A nanobody against a PqqD family protein

A glycine, the residue with no side chain, sat in a loop in the middle of our site with its backbone open to a partner. The target was a PqqD family protein from unclassified Euryarchaeota, possibly one domain of it, and the binder was a nanobody. The structures and binding outcomes you will meet here all came from computation, not experiment.

Target sequence: MENEIIPIRVEIEWRHLESGNVIIFQKKKLSRIEEKIANILNAPKKVKRELDEMNSKLWLLMDGSNTLLEIVNEMENTFTEQIIPANERVVKSIGNFVNLGLVRIVKSGIVPDRDIKSIE

Starting nanobody: QVQLVESGGGLVQPRGSLRLSCAASGFTLSDYKVSWYRQAPGKEREMVSTISVGGDFTNYSDSVKGRFTISRDNAKNTVYLHMNSLKPEDTAVYYCNARRLYKSPWGQGTQVTVSS

Numbering runs sequentially along each chain, not by an antibody scheme. That glycine was the target's G64, in a loop running from D63 to T67. The binder's CDR3 met the loop and the neighboring strands, its CDR2 reached a helix bearing K57, L60 and L61, and its K33 and R99 formed salt bridges with the target's E70. Each design was made from the best one so far, which I'll call the parent. Mutations are always in the binder.

1. We began with S52T/L101G/K103L. In CDR2, S52 had no steady contact. In CDR3, L101 lay against the target's G64, sharing a backbone hydrogen bond, and K103 rested on the target's S118 and I119. The combination was predicted to reduce affinity sharply. No reliable pose emerged. Losing the leucine's grip was one plausible cause, but the mutations could not be separated.

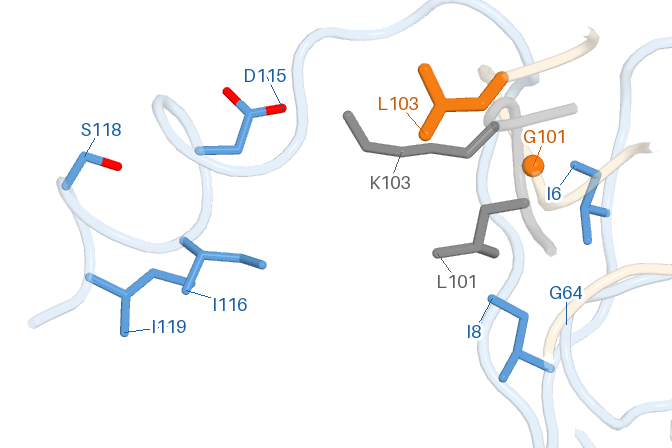
L101G and K103L near the target's I6, I8, G64, S118 and I119, with old side chains gray, new ones orange and target residues blue. The close-ups each come from a single predicted structure, whose polar contacts are dashed; the description keeps to bonds found in a majority of the models.

2. Next came F57H/Y102L. The binder's F57 sat on the target's K57, L60 and L61. Its Y102 touched the target's I6, K107 and S108 and hydrogen-bonded to the backbone of E4, K107 and S108. If tested, this design should come out behind the parent. It could not be placed with confidence. Histidine is more polar than phenylalanine, and leucine lacks tyrosine's ring and hydroxyl, so either may have hurt.

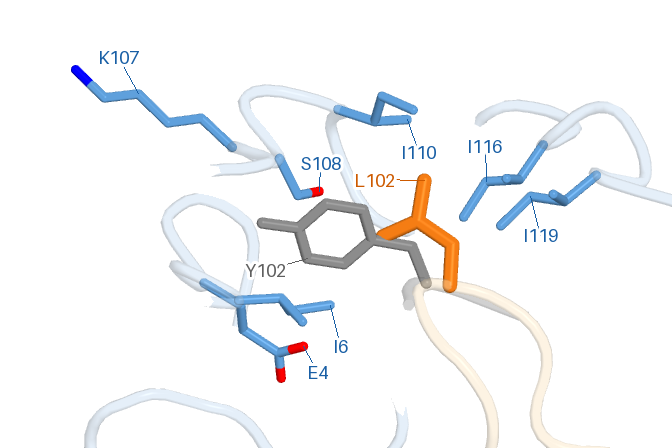
Y102L beside the target's E4, I6, K107 and S108.

3. F27W enlarged a CDR1 residue that had no lasting contact with the target. Modeling suggested that it loosened binding. The pose became uncertain, which the contacts did not explain. Perhaps the larger ring disturbed the way CDR1 folded.

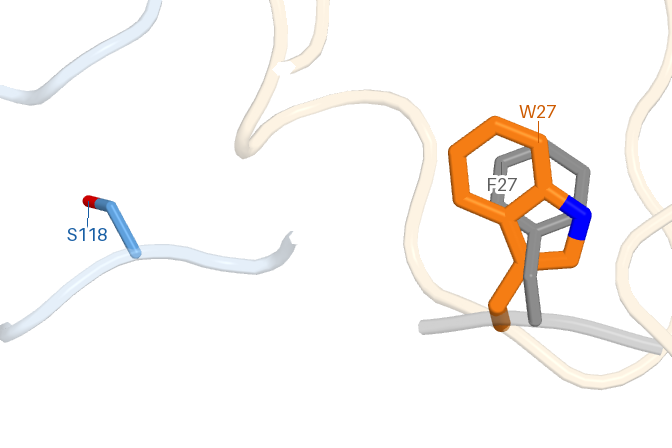
F27W, drawn with the target's S118.

4. In G26Y/D56Y/F57E, G26 had been clear of the target, D56 grazed the target's H16, and F57 covered its helix at K57, L60 and L61. The computed effect was a drop in affinity, with no dependable pose. A charged glutamate seemed a poor partner for the target's leucines, although the new tyrosines could also have contributed.

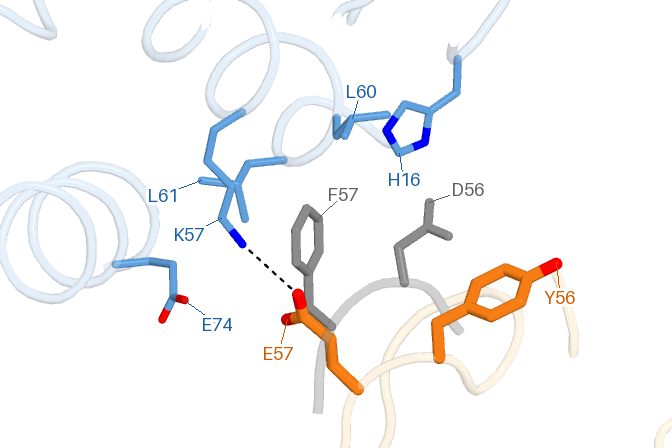
F57E and D56Y near the target's H16, K57, L60 and L61.

5. Then we had T28M/V53A/D56E. T28 made no steady contact, V53 leaned on the target's D63, and D56 brushed its H16. This design was expected to come out ahead, and it became the parent. The pose shifted: A53 only skimmed D63, E56 lightly reached H16 and L60, and M28 stayed off the target. The binder's Y102 lost its hydrogen bond to the E4 backbone. A smaller side chain beside D63 may have let the binder settle differently, but no mutation could take the credit alone.

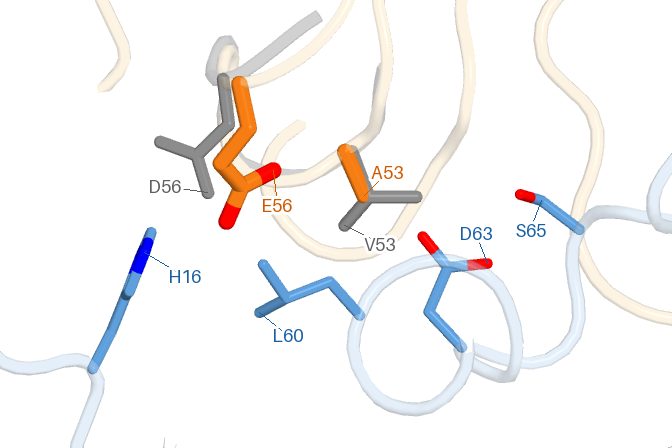
V53A and D56E near the target's H16, L60, D63 and S65.

6. E56Y/L101W/Y102Q changed CDR2 and CDR3 together. E56 had slight contact with the target's H16 and L60, while L101 lay on its I6 and G64. Y102 now spread over the target's V106, K107, S108 and V111, hydrogen-bonding to the K107 backbone. The model pointed to much looser binding and offered no trustworthy pose. Tryptophan may have been too bulky beside G64, and glutamine would lack the tyrosine's broad face.

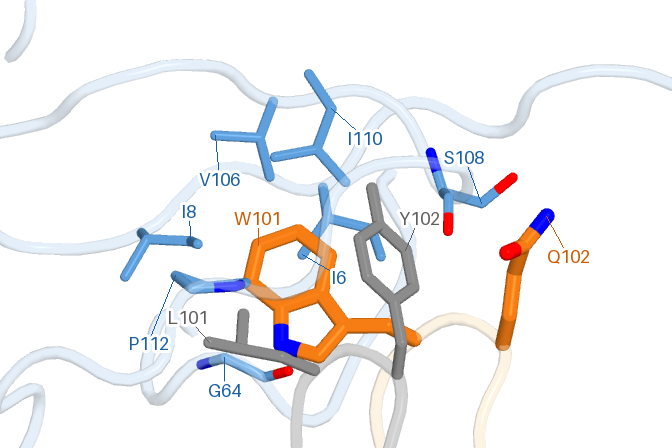
L101W and Y102Q among the target's I6, I8, G64, V106 and S108.

7. E56D/Y102R shortened the acid near the target's H16 and L60 and replaced the tyrosine along its V106 to S108 strand. This was predicted to lower affinity, and the pose was unresolved. The starting design had tolerated D56, so I leaned toward blaming the flexible, charged arginine, though it was not tried alone.

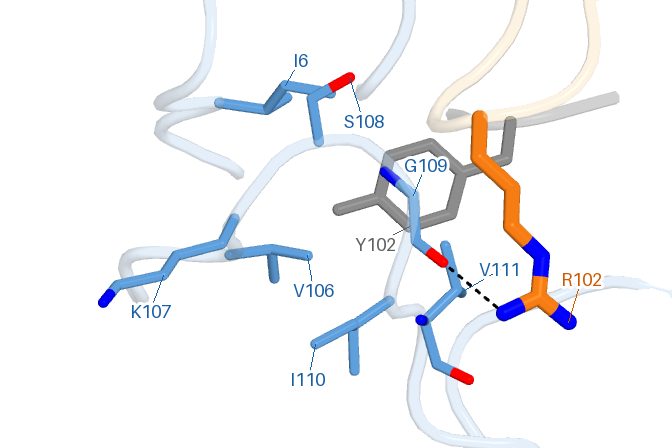
Y102R beside the target's I6, V106, K107, S108 and V111.

8. A53K/E56L altered CDR2 residues with only glancing contacts, A53 to the target's D63 and E56 to its H16 and L60. By prediction, this design should fall far behind the parent. No convincing pose was found. Lysine beside aspartate and leucine beside leucine both sound attractive, but position 53 may have lacked the room, or the acid at 56 may have mattered.

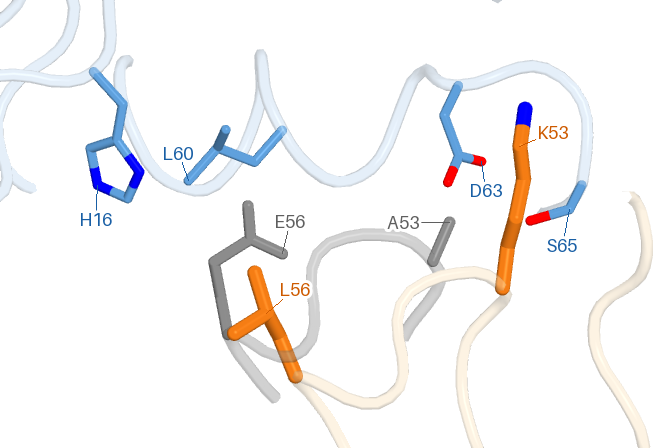
A53K and E56L near the target's H16, L60, D63 and S65.

9. We moved on to S52T/A53K/L101G. S52 had no steady partner, A53 skimmed the target's D63, and L101 met its I6 and G64. The modeling suggested far weaker binding, without a settled pose. Each mutation had already appeared in a design that lost ground, so crowding in CDR2 and lost packing in CDR3 both remained possible.

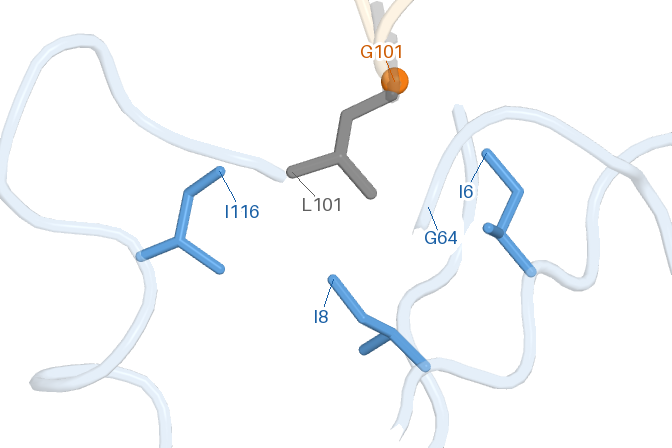
L101G overlaid on the parent's pose, with the target's I6, I8 and G64.

10. E56M/L101E removed the acid near the target's H16 and L60 and replaced the leucine against its I6 and G64. The variant was computed to reduce affinity greatly, and its placement was uncertain. Burying a carboxylate against an isoleucine would be costly, which offered a likely reason, although the methionine's part was unknown.

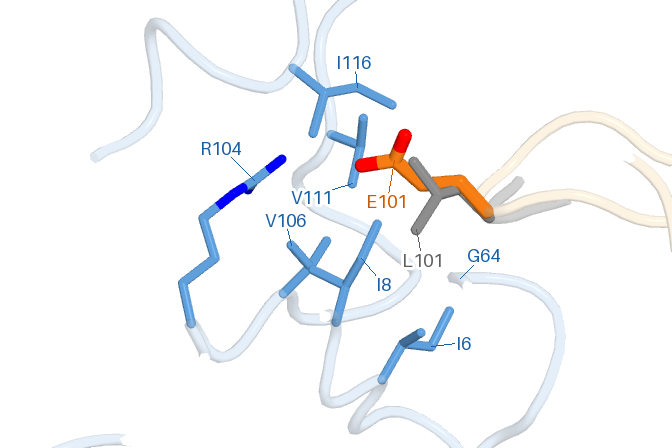
L101E overlaid on the parent's pose, with the target's I6, I8, G64 and V106.

11. Now consider D31R/R100Y. D31 in CDR1 had no stable contact, and R100 in CDR3 hydrogen-bonded to the backbone of the target's D63. The prediction put this design ahead, and it became the parent. R31 formed a salt bridge with the target's E11, and Y100 lay against its I8 and G64. The binder's R99 gave up a hydrogen bond to the target's S65 backbone. Both mutations made chemical sense, with a positive charge facing an acid and a ring covering nonpolar surface, but their shares could not be told apart.

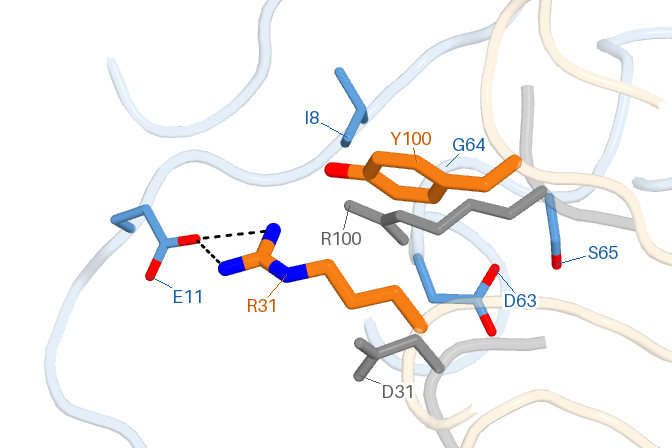
R100Y and D31R near the target's I8, E11, D63 and G64.

12. S52Y enlarged a serine that by now just reached the target's D63. The modeled complex suggested looser binding than the parent's. Here a pose did hold, with Y52 against the target's L61 and N66. Those added contacts did not explain the loss; fitting so large a ring may have strained the surrounding interface.

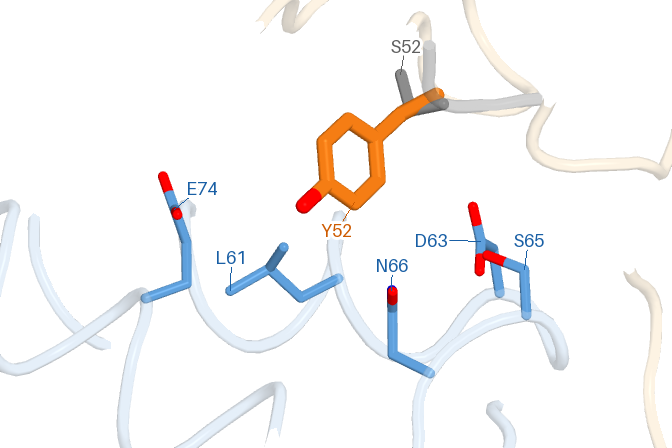
S52Y among the target's L61, D63, S65 and N66.

13. In A53H/Y100G, the alanine had grazed the target's D63 and the tyrosine had covered its I8 and G64. The predicted result was a steep fall in affinity, with no reliable pose. Glycine removed the ring and probably made CDR3 floppier, while histidine, like lysine earlier, may have crowded position 53.

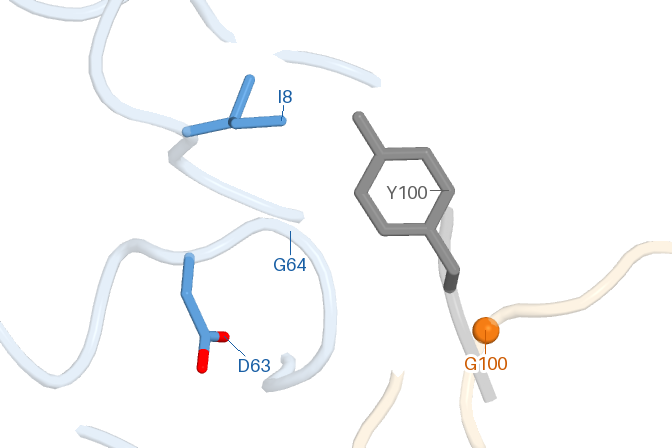
Y100G overlaid on the parent's pose, with the target's I8, D63 and G64.

14. Then L101G came on its own. In this parent, the leucine touched the target's G64 and V106 and kept its backbone hydrogen bond with G64. This design was expected to land far behind, and it had no credible pose. The mutation alone was therefore enough for a large predicted loss. Glycine can still make a backbone hydrogen bond, so the leucine side chain probably supplied the packing and steadied the loop for that bond.

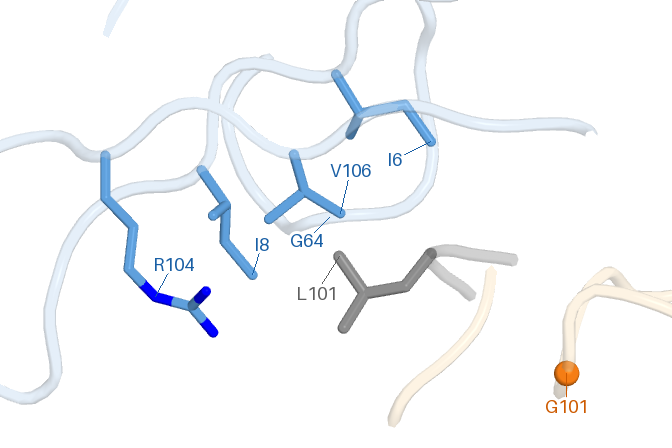
L101G overlaid on the parent's pose, with the target's I6, I8, G64 and V106.

15. F57L replaced the binder's ring on the target's K57, L60 and L61. The modeled complex suggested tighter binding, and this design became the parent. L57 kept the same partners. Elsewhere, the binder's L101 regained contact with the target's I6, while K33 lost its salt bridge to the target's E70. Leucine may have fitted the helix more snugly while staying nonpolar, unlike the histidine and glutamate tried earlier.

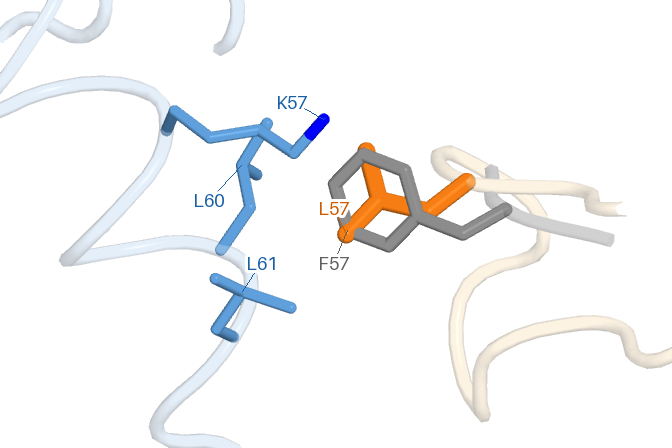
F57L against the target's K57, L60 and L61.

16. In S52V/N59D/R99K, S52 had lightly touched the target's D63, N59 had brushed its E74, and R99 had formed a salt bridge with its E70. The variant was predicted to cut affinity heavily, and no firm pose emerged. Aspartate could have repelled E74, lysine might not have matched arginine's reach, and valine might have crowded position 52.

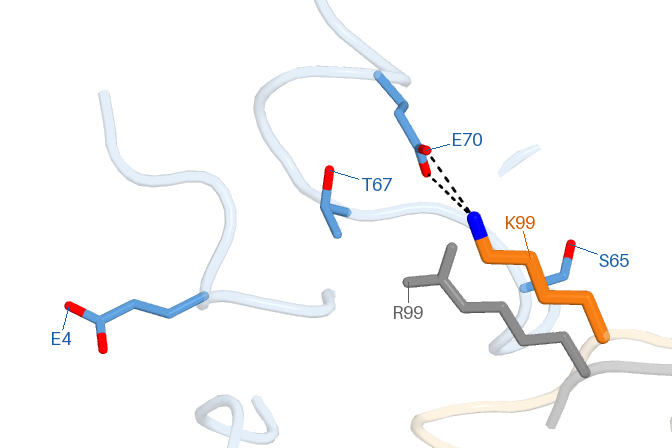
R99K near the target's E4, S65, T67 and E70.

The best design overall was number 15, carrying T28M/D31R/V53A/D56E/F57L/R100Y. It was predicted to bind far better than the starting nanobody, although confidence in its modeled interface was only moderate.

Final nanobody: QVQLVESGGGLVQPRGSLRLSCAASGFMLSRYKVSWYRQAPGKEREMVSTISAGGELTNYSDSVKGRFTISRDNAKNTVYLHMNSLKPEDTAVYYCNARYLYKSPWGQGTQVTVSS

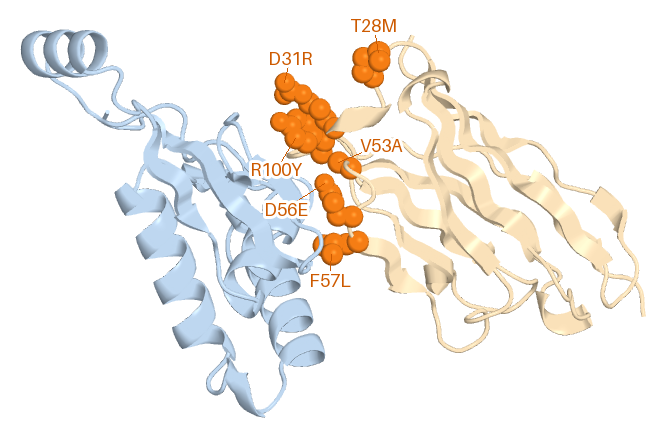
The whole final complex, with the target pale blue, the binder pale orange and side chains that differ from the start as orange spheres.

So what did this target want? The predictions favored a CDR3 fitted around the target's G64: Y100 covering I8 and G64, L101 meeting I6 and pairing with the G64 backbone, and Y102 lying along K107 and S108 and hydrogen-bonding to their backbone. In CDR2, they favored a medium-sized nonpolar side chain, L57, on the target's K57, L60 and L61, with E56 alongside on L60. Around that core, the binder's R31 and R99 offered positive charge to the target's E11 and E70, and K33 met its S65 and N66.

The clearest things to avoid were glycine at binder position 101, tyrosine at 52 and tryptophan at 27, each predicted to weaken binding by itself. More tentatively, since these mutations came only in combinations, the predictions favored keeping 53 small, keeping polar or charged side chains away from 57, avoiding charge or extra bulk at 101, and leaving the tyrosines at 100 and 102 in place.